# Mutations in a minibinder designed against RelE

The target is the translation repressor RelE from Bacteroidota.

Target sequence: MKKRRIEYTVRFKKNLKKFRHMPEKRAKITKAIQILAEGLPIPLSMRPHKLIGDYAGYMELHIEGDLLLIWIELNANNEEIIRLSRIGSHSELFGT

Starting binder sequence: NNRDNEITPEDFDAVFRESRAEFDRRFPGAGDSPAAIATFRSMIFMRFLRVNNRATGDPDDDQ

The predicted pose of the binder on its target:
């Protein structure tokens, strides 16, 4: 596995702020980011999969229960990039 | 003024190294127990927030 560059949207960074007082969630979120950044196999318990429809091309995993991380894998200038795009509950990310 | 869509580049390896150094200073001899690793990862999270806080335009308003 090879390391990949991490990028964040400003929205993703703002989404992170709600977890600043939740040490257990902070640790789990960082573990998921570390797995992606280091190119490690994503544990099956996180149920990684490709999204379809409006999110075609994006990937999703479950950090825990109803806490989802959405990212897209990009290539630019022969560099693999992970763009962290959204984090939140299913209703926050996909609700109407 | 849609700054939420800007891309914020990040050097994860630097954040990881700096957070580990801070962890080792604050908890000498803690080792790599599950609790120690969870604490260390939680510090990485806070490092991410501090490094790019200005880019979000959201100062220390912890409501």
């Amino acid at each position: 596995m090879k390391k990949r560059r991490i990028e964040y949207t400003v929205r993703f960074k703002k989404n992170l702020k709600k977890f600043r007082h939740m040490p257990e969630k902070r640790a789990k979120i960082t573990k998921a980011i570390q797995i992606l950044a280091e190119g490690l196999p994503i544990p099956l318990s996180m149920r990684p999969h490709k999204l379809i429809g409006d999110y075609a091309g994006y990937m999703e995993l479950h950090i825990e229960g109803d806490l989802l991380l959405i990212w897209i894998e990009l290539n630019a200038n022969n560099e693999e990039i992970i763009r962290l795009s959204r984090i939140g509950s299913h209703s926050e990310l996909f609700g109407t | 003024n849609n700054r939420d869509n800007e891309i914020t580049p990040e050097d994860f390896d630097a954040v990881f190294r700096e957070s580990r150094a801070e962890f080792d200073r604050r908890f000498p001899g803690a080792g790599d127990s599950p609790a120690a690793i969870a604490t260390f990862r939680s510090m990485i999270f806070m490092r991410f927030l501090r490094v790019n806080n200005r880019a979000t335009g959201d100062p220390d308003d912890d409501q």

Every structure and binding outcome described here comes from computation, not experiment.

Trial 1. Our model suggests that mutating threonine 56 to tyrosine does not affect recognition of the target. Thr56, in the binder's second helix, only grazes target Lys17, and the larger tyrosine finds no lasting partner. The starting design remains the baseline, the best design so far, on which each new mutation is made and judged.

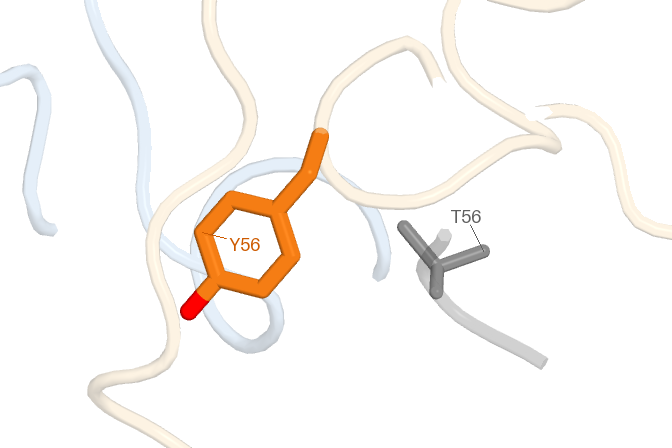
Threonine 56 to tyrosine, with the old binder overlaid on the new pose, the old side chain gray and the new one orange; target residues, blue in close-ups, are too distant to appear. These views use one predicted model apiece and draw its polar contacts as dashes; the text follows the consensus of the predictions, so the two can differ.

Trial 2. If arginine 41 is changed to lysine, predicted binding stays about level. In the second helix, Arg41 lies against target Ala27, Thr30 and the like-charged Lys31, and hydrogen-bonds to Gln34. Lysine keeps the Ala27 and Thr30 contacts, including a backbone hydrogen bond to Thr30, but loses the others, which therefore seem dispensable. The baseline keeps Arg41.

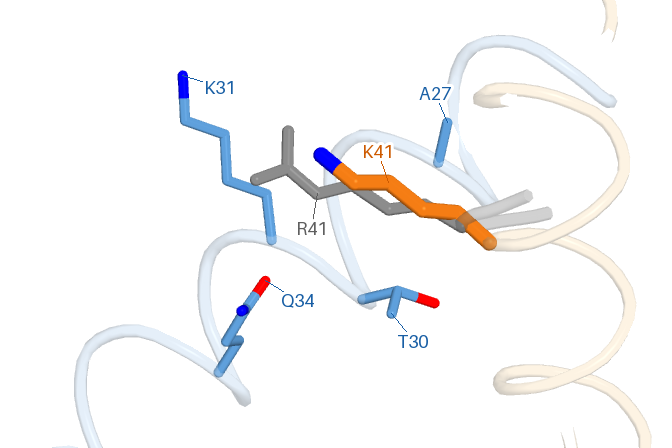
Arginine 41 to lysine, with target Ala27, Thr30, Lys31 and Gln34.

Trial 3. The phenylalanine 48 to leucine variant is predicted to engage the target more strongly. Phe48, in the second helix, makes only glancing contact with target Tyr8 and Lys13, whereas leucine settles against Tyr8. The smaller, branched side chain may fit more easily beside that ring. Leu48 enters the baseline.

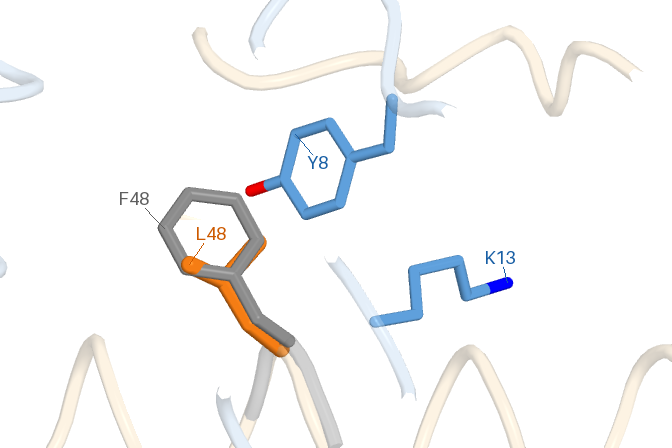
Phenylalanine 48 to leucine, with target Tyr8 and Lys13.

Trial 4. The computed outcome of aspartate 61 to tyrosine is a less stable complex. Asp61, in the binder's C-terminal loop, brushes target Arg20, while tyrosine holds no steady contact. Losing a negative charge near a basic surface may matter, but so faint a contact does not settle the cause. The mutation is dropped.

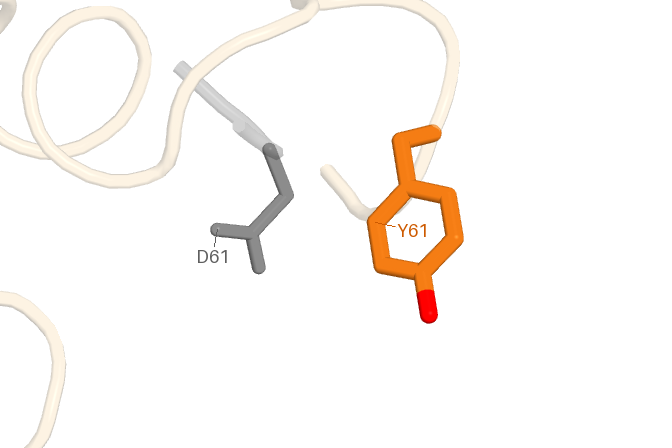
Aspartate 61 to tyrosine, with the old binder overlaid on the new pose and no target residue near enough to draw.

Trial 5. Our model suggests that glutamate 10 to valine greatly enhances recognition of the target. Glu10, in a binder loop, rests against target Tyr8. Valine contacts both Ile6 and Tyr8 of that target strand and forms a backbone-to-backbone hydrogen bond with Ile6. Being nonpolar and β-branched, it plausibly suits both these neighbours and the extended shape needed for strand pairing. Elsewhere, binder Thr8 gains packing against target Tyr8 as Leu48 loses it, binder Ser42 meets target Arg26, and binder Leu49 trades contact with target Arg20 for a backbone hydrogen bond to Lys13. Val10 is carried forward.

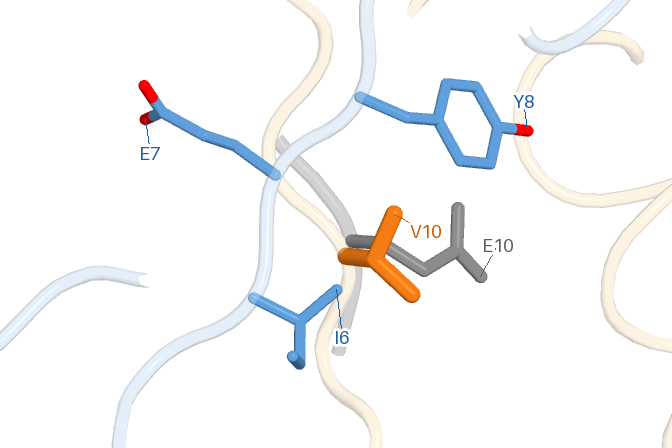
Glutamate 10 to valine, with target Ile6, Glu7 and Tyr8.

Trial 6. If arginine 41 is changed to aspartate, predicted binding goes down. Aspartate retains target Ala27 and Thr30 but not Lys31 or Gln34, and binder Ser42 and Met46 stop packing against target Arg26. Lysine gives up the same direct contacts without penalty, so the likelier causes are the loosening around Arg26 or a short, charged side chain sitting where hydrocarbon used to be. Arg41 stays.

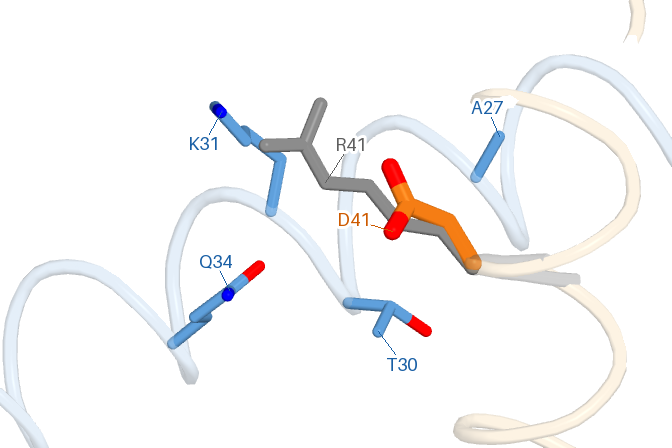
Arginine 41 to aspartate, with target Ala27, Thr30, Lys31 and Gln34.

Trial 7. The aspartate 4 to glutamine variant's engagement with the target is expected to remain steady. Asp4, in the binder's N-terminal loop, lies against target Arg11 and forms salt bridges with Arg11 and Lys14. Glutamine preserves only the main-chain hydrogen bonds to target Val10 and Arg11, suggesting that backbone pairing matters more here than charge. The baseline is unchanged.

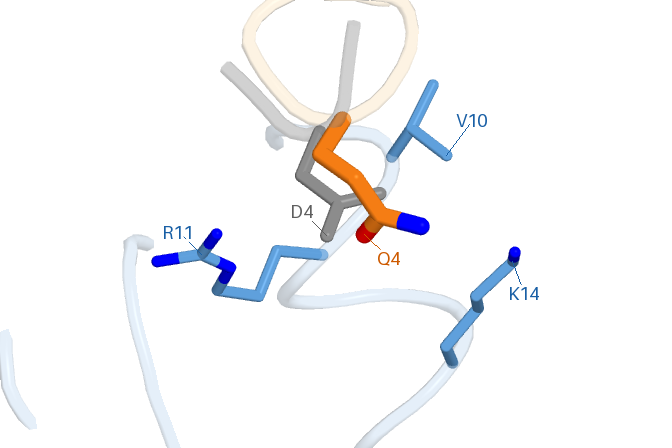
Aspartate 4 to glutamine, with target Val10, Arg11 and Lys14.

Trial 8. The predicted outcome of leucine 49 to alanine is a destabilized complex. From the second helix, Leu49 presses against target Leu16 and Lys17 and makes a backbone hydrogen bond to Lys13. Alanine only skims these residues and Arg20, probably because a methyl group is too short to cover this face of the target helix. Leu49 is retained.

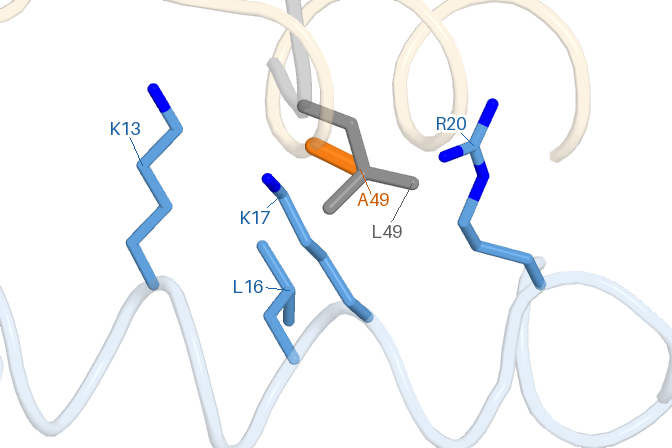
Leucine 49 to alanine, with target Lys13, Leu16, Lys17 and Arg20.

Trial 9. Our model suggests that isoleucine 44 to histidine hinders recognition of the target. Both side chains reach target Thr30 from the second helix. Binder Arg41 loses its hydrogen bond to target Gln34, while binder Ser42 gains a backbone hydrogen bond to target Arg26 and binder Asp58 a salt bridge to target Lys17. These exchanges do not clearly explain the decline, though a polar ring may fit poorly here. The mutation is not kept.

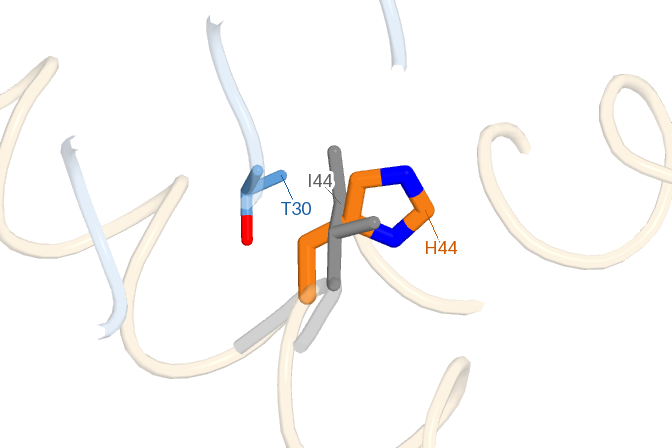
Isoleucine 44 to histidine, with target Thr30.

Trial 10. If asparagine 52 is changed to methionine, predicted binding goes up. Asn52, in the second helix, scarcely reaches target Lys13. Methionine nestles among target Tyr8, Phe12, Lys13 and Leu16 and adds a backbone hydrogen bond to Tyr8. Its flexible, nonpolar chain appears to fill a hydrophobic site between the target's strand and helix. Binder Leu48 and Leu49 lose their respective backbone hydrogen bonds to target Tyr8 and Lys13, but Leu49 regains target Arg20 and binder Thr56 hydrogen-bonds to Lys13. Met52 joins the baseline.

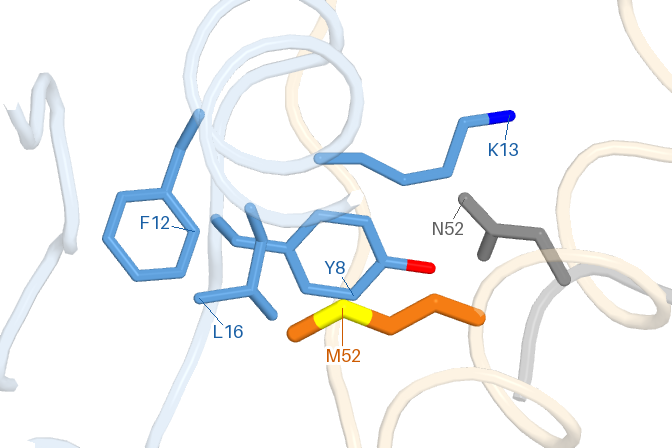
Asparagine 52 to methionine, with target Tyr8, Phe12, Lys13 and Leu16.

Trial 11. The phenylalanine 45 to methionine variant's modelled engagement with the target fades. Phe45, in the second helix, sits among target Leu16, Phe19, Arg20, Arg26 and Ile29. Methionine instead lies against target Thr30 and Gln34, and the binder shifts. Among other changes, binder Phe12 leaves target Ile33 and Gln34 for Lys3 and Glu38. The aromatic ring at position 45 thus seems to anchor the pose, and the baseline keeps it.

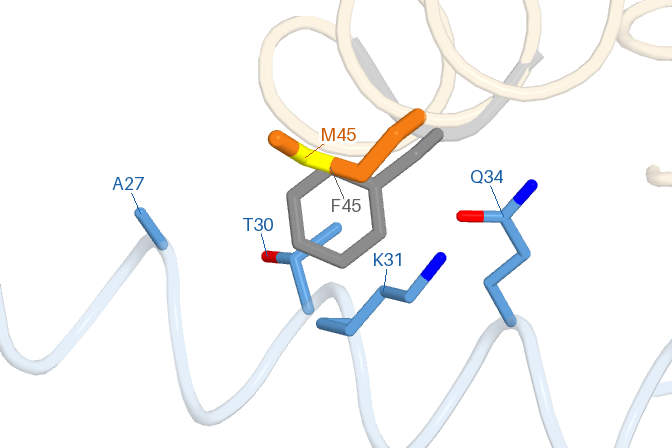
Phenylalanine 45 to methionine, with the old binder overlaid on the new pose beside target Ala27, Thr30, Lys31 and Gln34.

Trial 12. The computed outcome of phenylalanine 16 to methionine is a complex of similar stability. Phe16, in the binder's first helix, lightly touches target Gln34 and Glu38. Methionine makes fuller contact with Gln34, and binder Asp61 meets target Arg20, but packing against these polar residues apparently adds little. Phe16 remains.

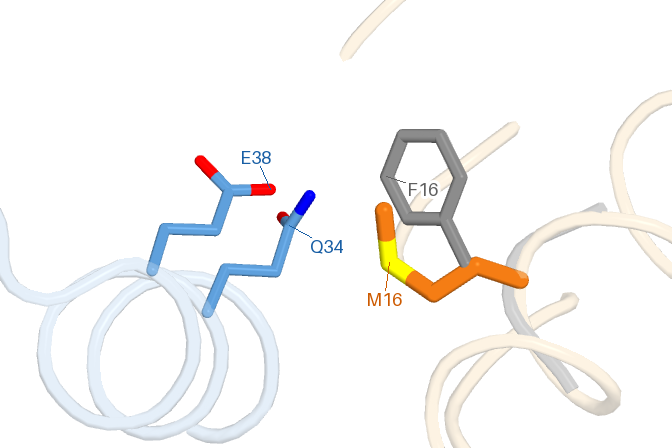
Phenylalanine 16 to methionine, with target Gln34 and Glu38.

Trial 13. Our model suggests that arginine 41 to aspartate, now made on the baseline containing Met52, again hinders recognition. Aspartate keeps target Ala27 and Thr30 and loses the Gln34 hydrogen bond and Lys31 packing, although this time it forms a salt bridge with Lys31. That pairing may not repay the cost of drawing a carboxylate out of water. The baseline stands.

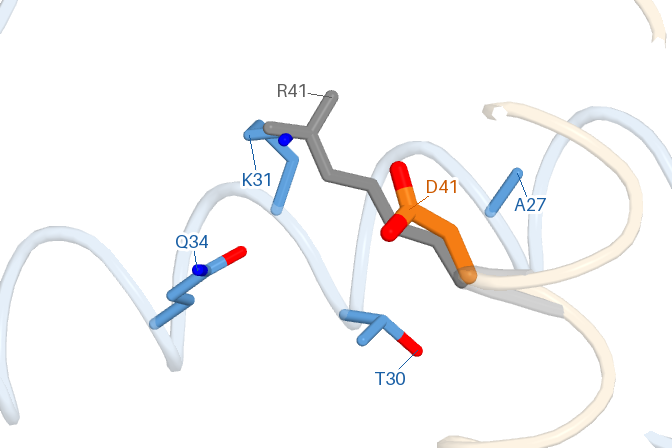
Arginine 41 to aspartate, beside target Ala27, Thr30, Lys31 and Gln34.

Trial 14. If isoleucine 44 is changed to alanine, predicted binding holds steady. Alanine nearly loses touch with target Thr30, while binder Phe16 gains contact with target Thr30 and Gln34, perhaps compensating. Taken with histidine, this suggests that the position tolerates lost bulk better than a polar ring. Ile44 stays in the baseline.

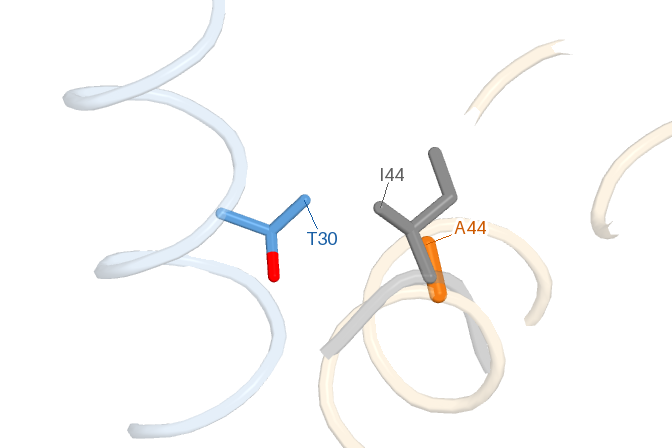
Isoleucine 44 to alanine, with target Thr30.

Trial 15. The arginine 41 to leucine variant is predicted to engage the target about as well as the baseline. Leucine preserves the packing against target Ala27, Thr30 and Lys31 and the backbone hydrogen bond, shedding both the Gln34 bond and the like-charge pairing. Arginine, lysine and leucine all offer more hydrocarbon than aspartate, which may be what this site requires. Arg41 is retained.

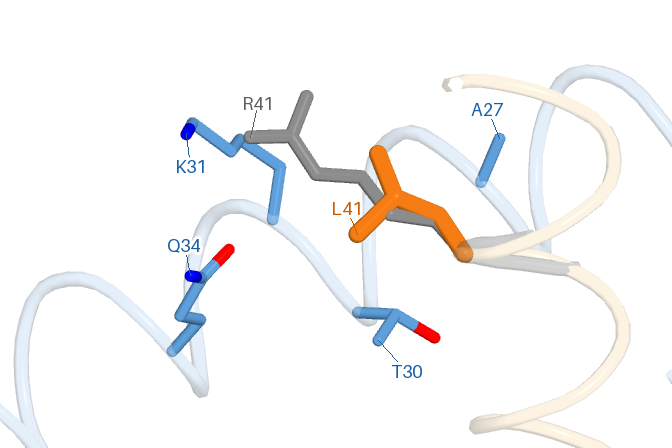
Arginine 41 to leucine, with target Ala27, Thr30, Lys31 and Gln34.

Trial 16. The modelled outcome of glutamate 6 to aspartate is essentially unchanged stability. At this binder loop position, either residue pairs its backbone with that of target Val10, a hydrogen bond that should depend little on side-chain length. The mutation is not adopted.

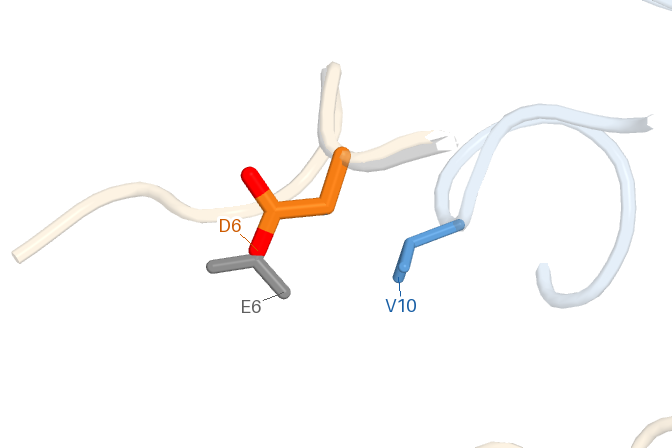
Glutamate 6 to aspartate, with target Val10.

The best design combines phenylalanine 48 to leucine, glutamate 10 to valine and asparagine 52 to methionine. Its predicted binding is far better than that of the starting design, and its interface is modelled with confidence.

Final binder sequence: NNRDNEITPVDFDAVFRESRAEFDRRFPGAGDSPAAIATFRSMIFMRLLRVMNRATGDPDDDQ

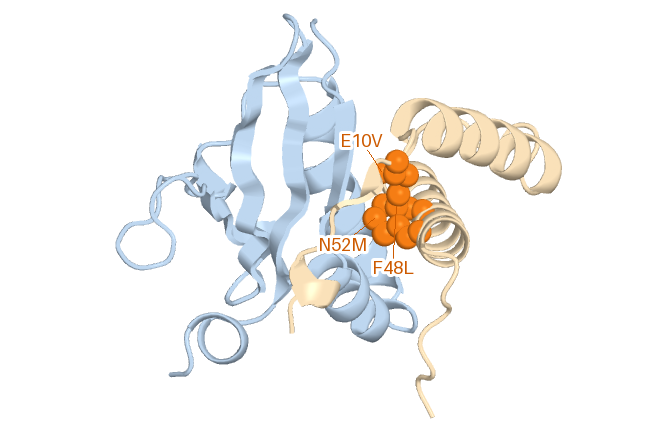
The final complex, with the target pale blue, the binder pale orange and the side chains that differ from the start as orange spheres.

The predictions favor a binder that pairs its backbone with RelE between target Ile6 and Arg11 and lays nonpolar side chains across the adjoining helices. Binder positions 4, 6, 8 and 10 supply the pairing, with valine much preferred to glutamate at 10. On the binder's second helix, they favor an aromatic ring at 45, leucine at 48 and 49, and a long nonpolar side chain at 52 that reaches target Tyr8, Phe12 and Leu16. Binder position 41 accepts arginine, lysine or leucine, and 44 accepts isoleucine or alanine. They weigh against aspartate at 41, even with a salt bridge, and against histidine at 44, methionine at 45, alanine at 49 and tyrosine at 61.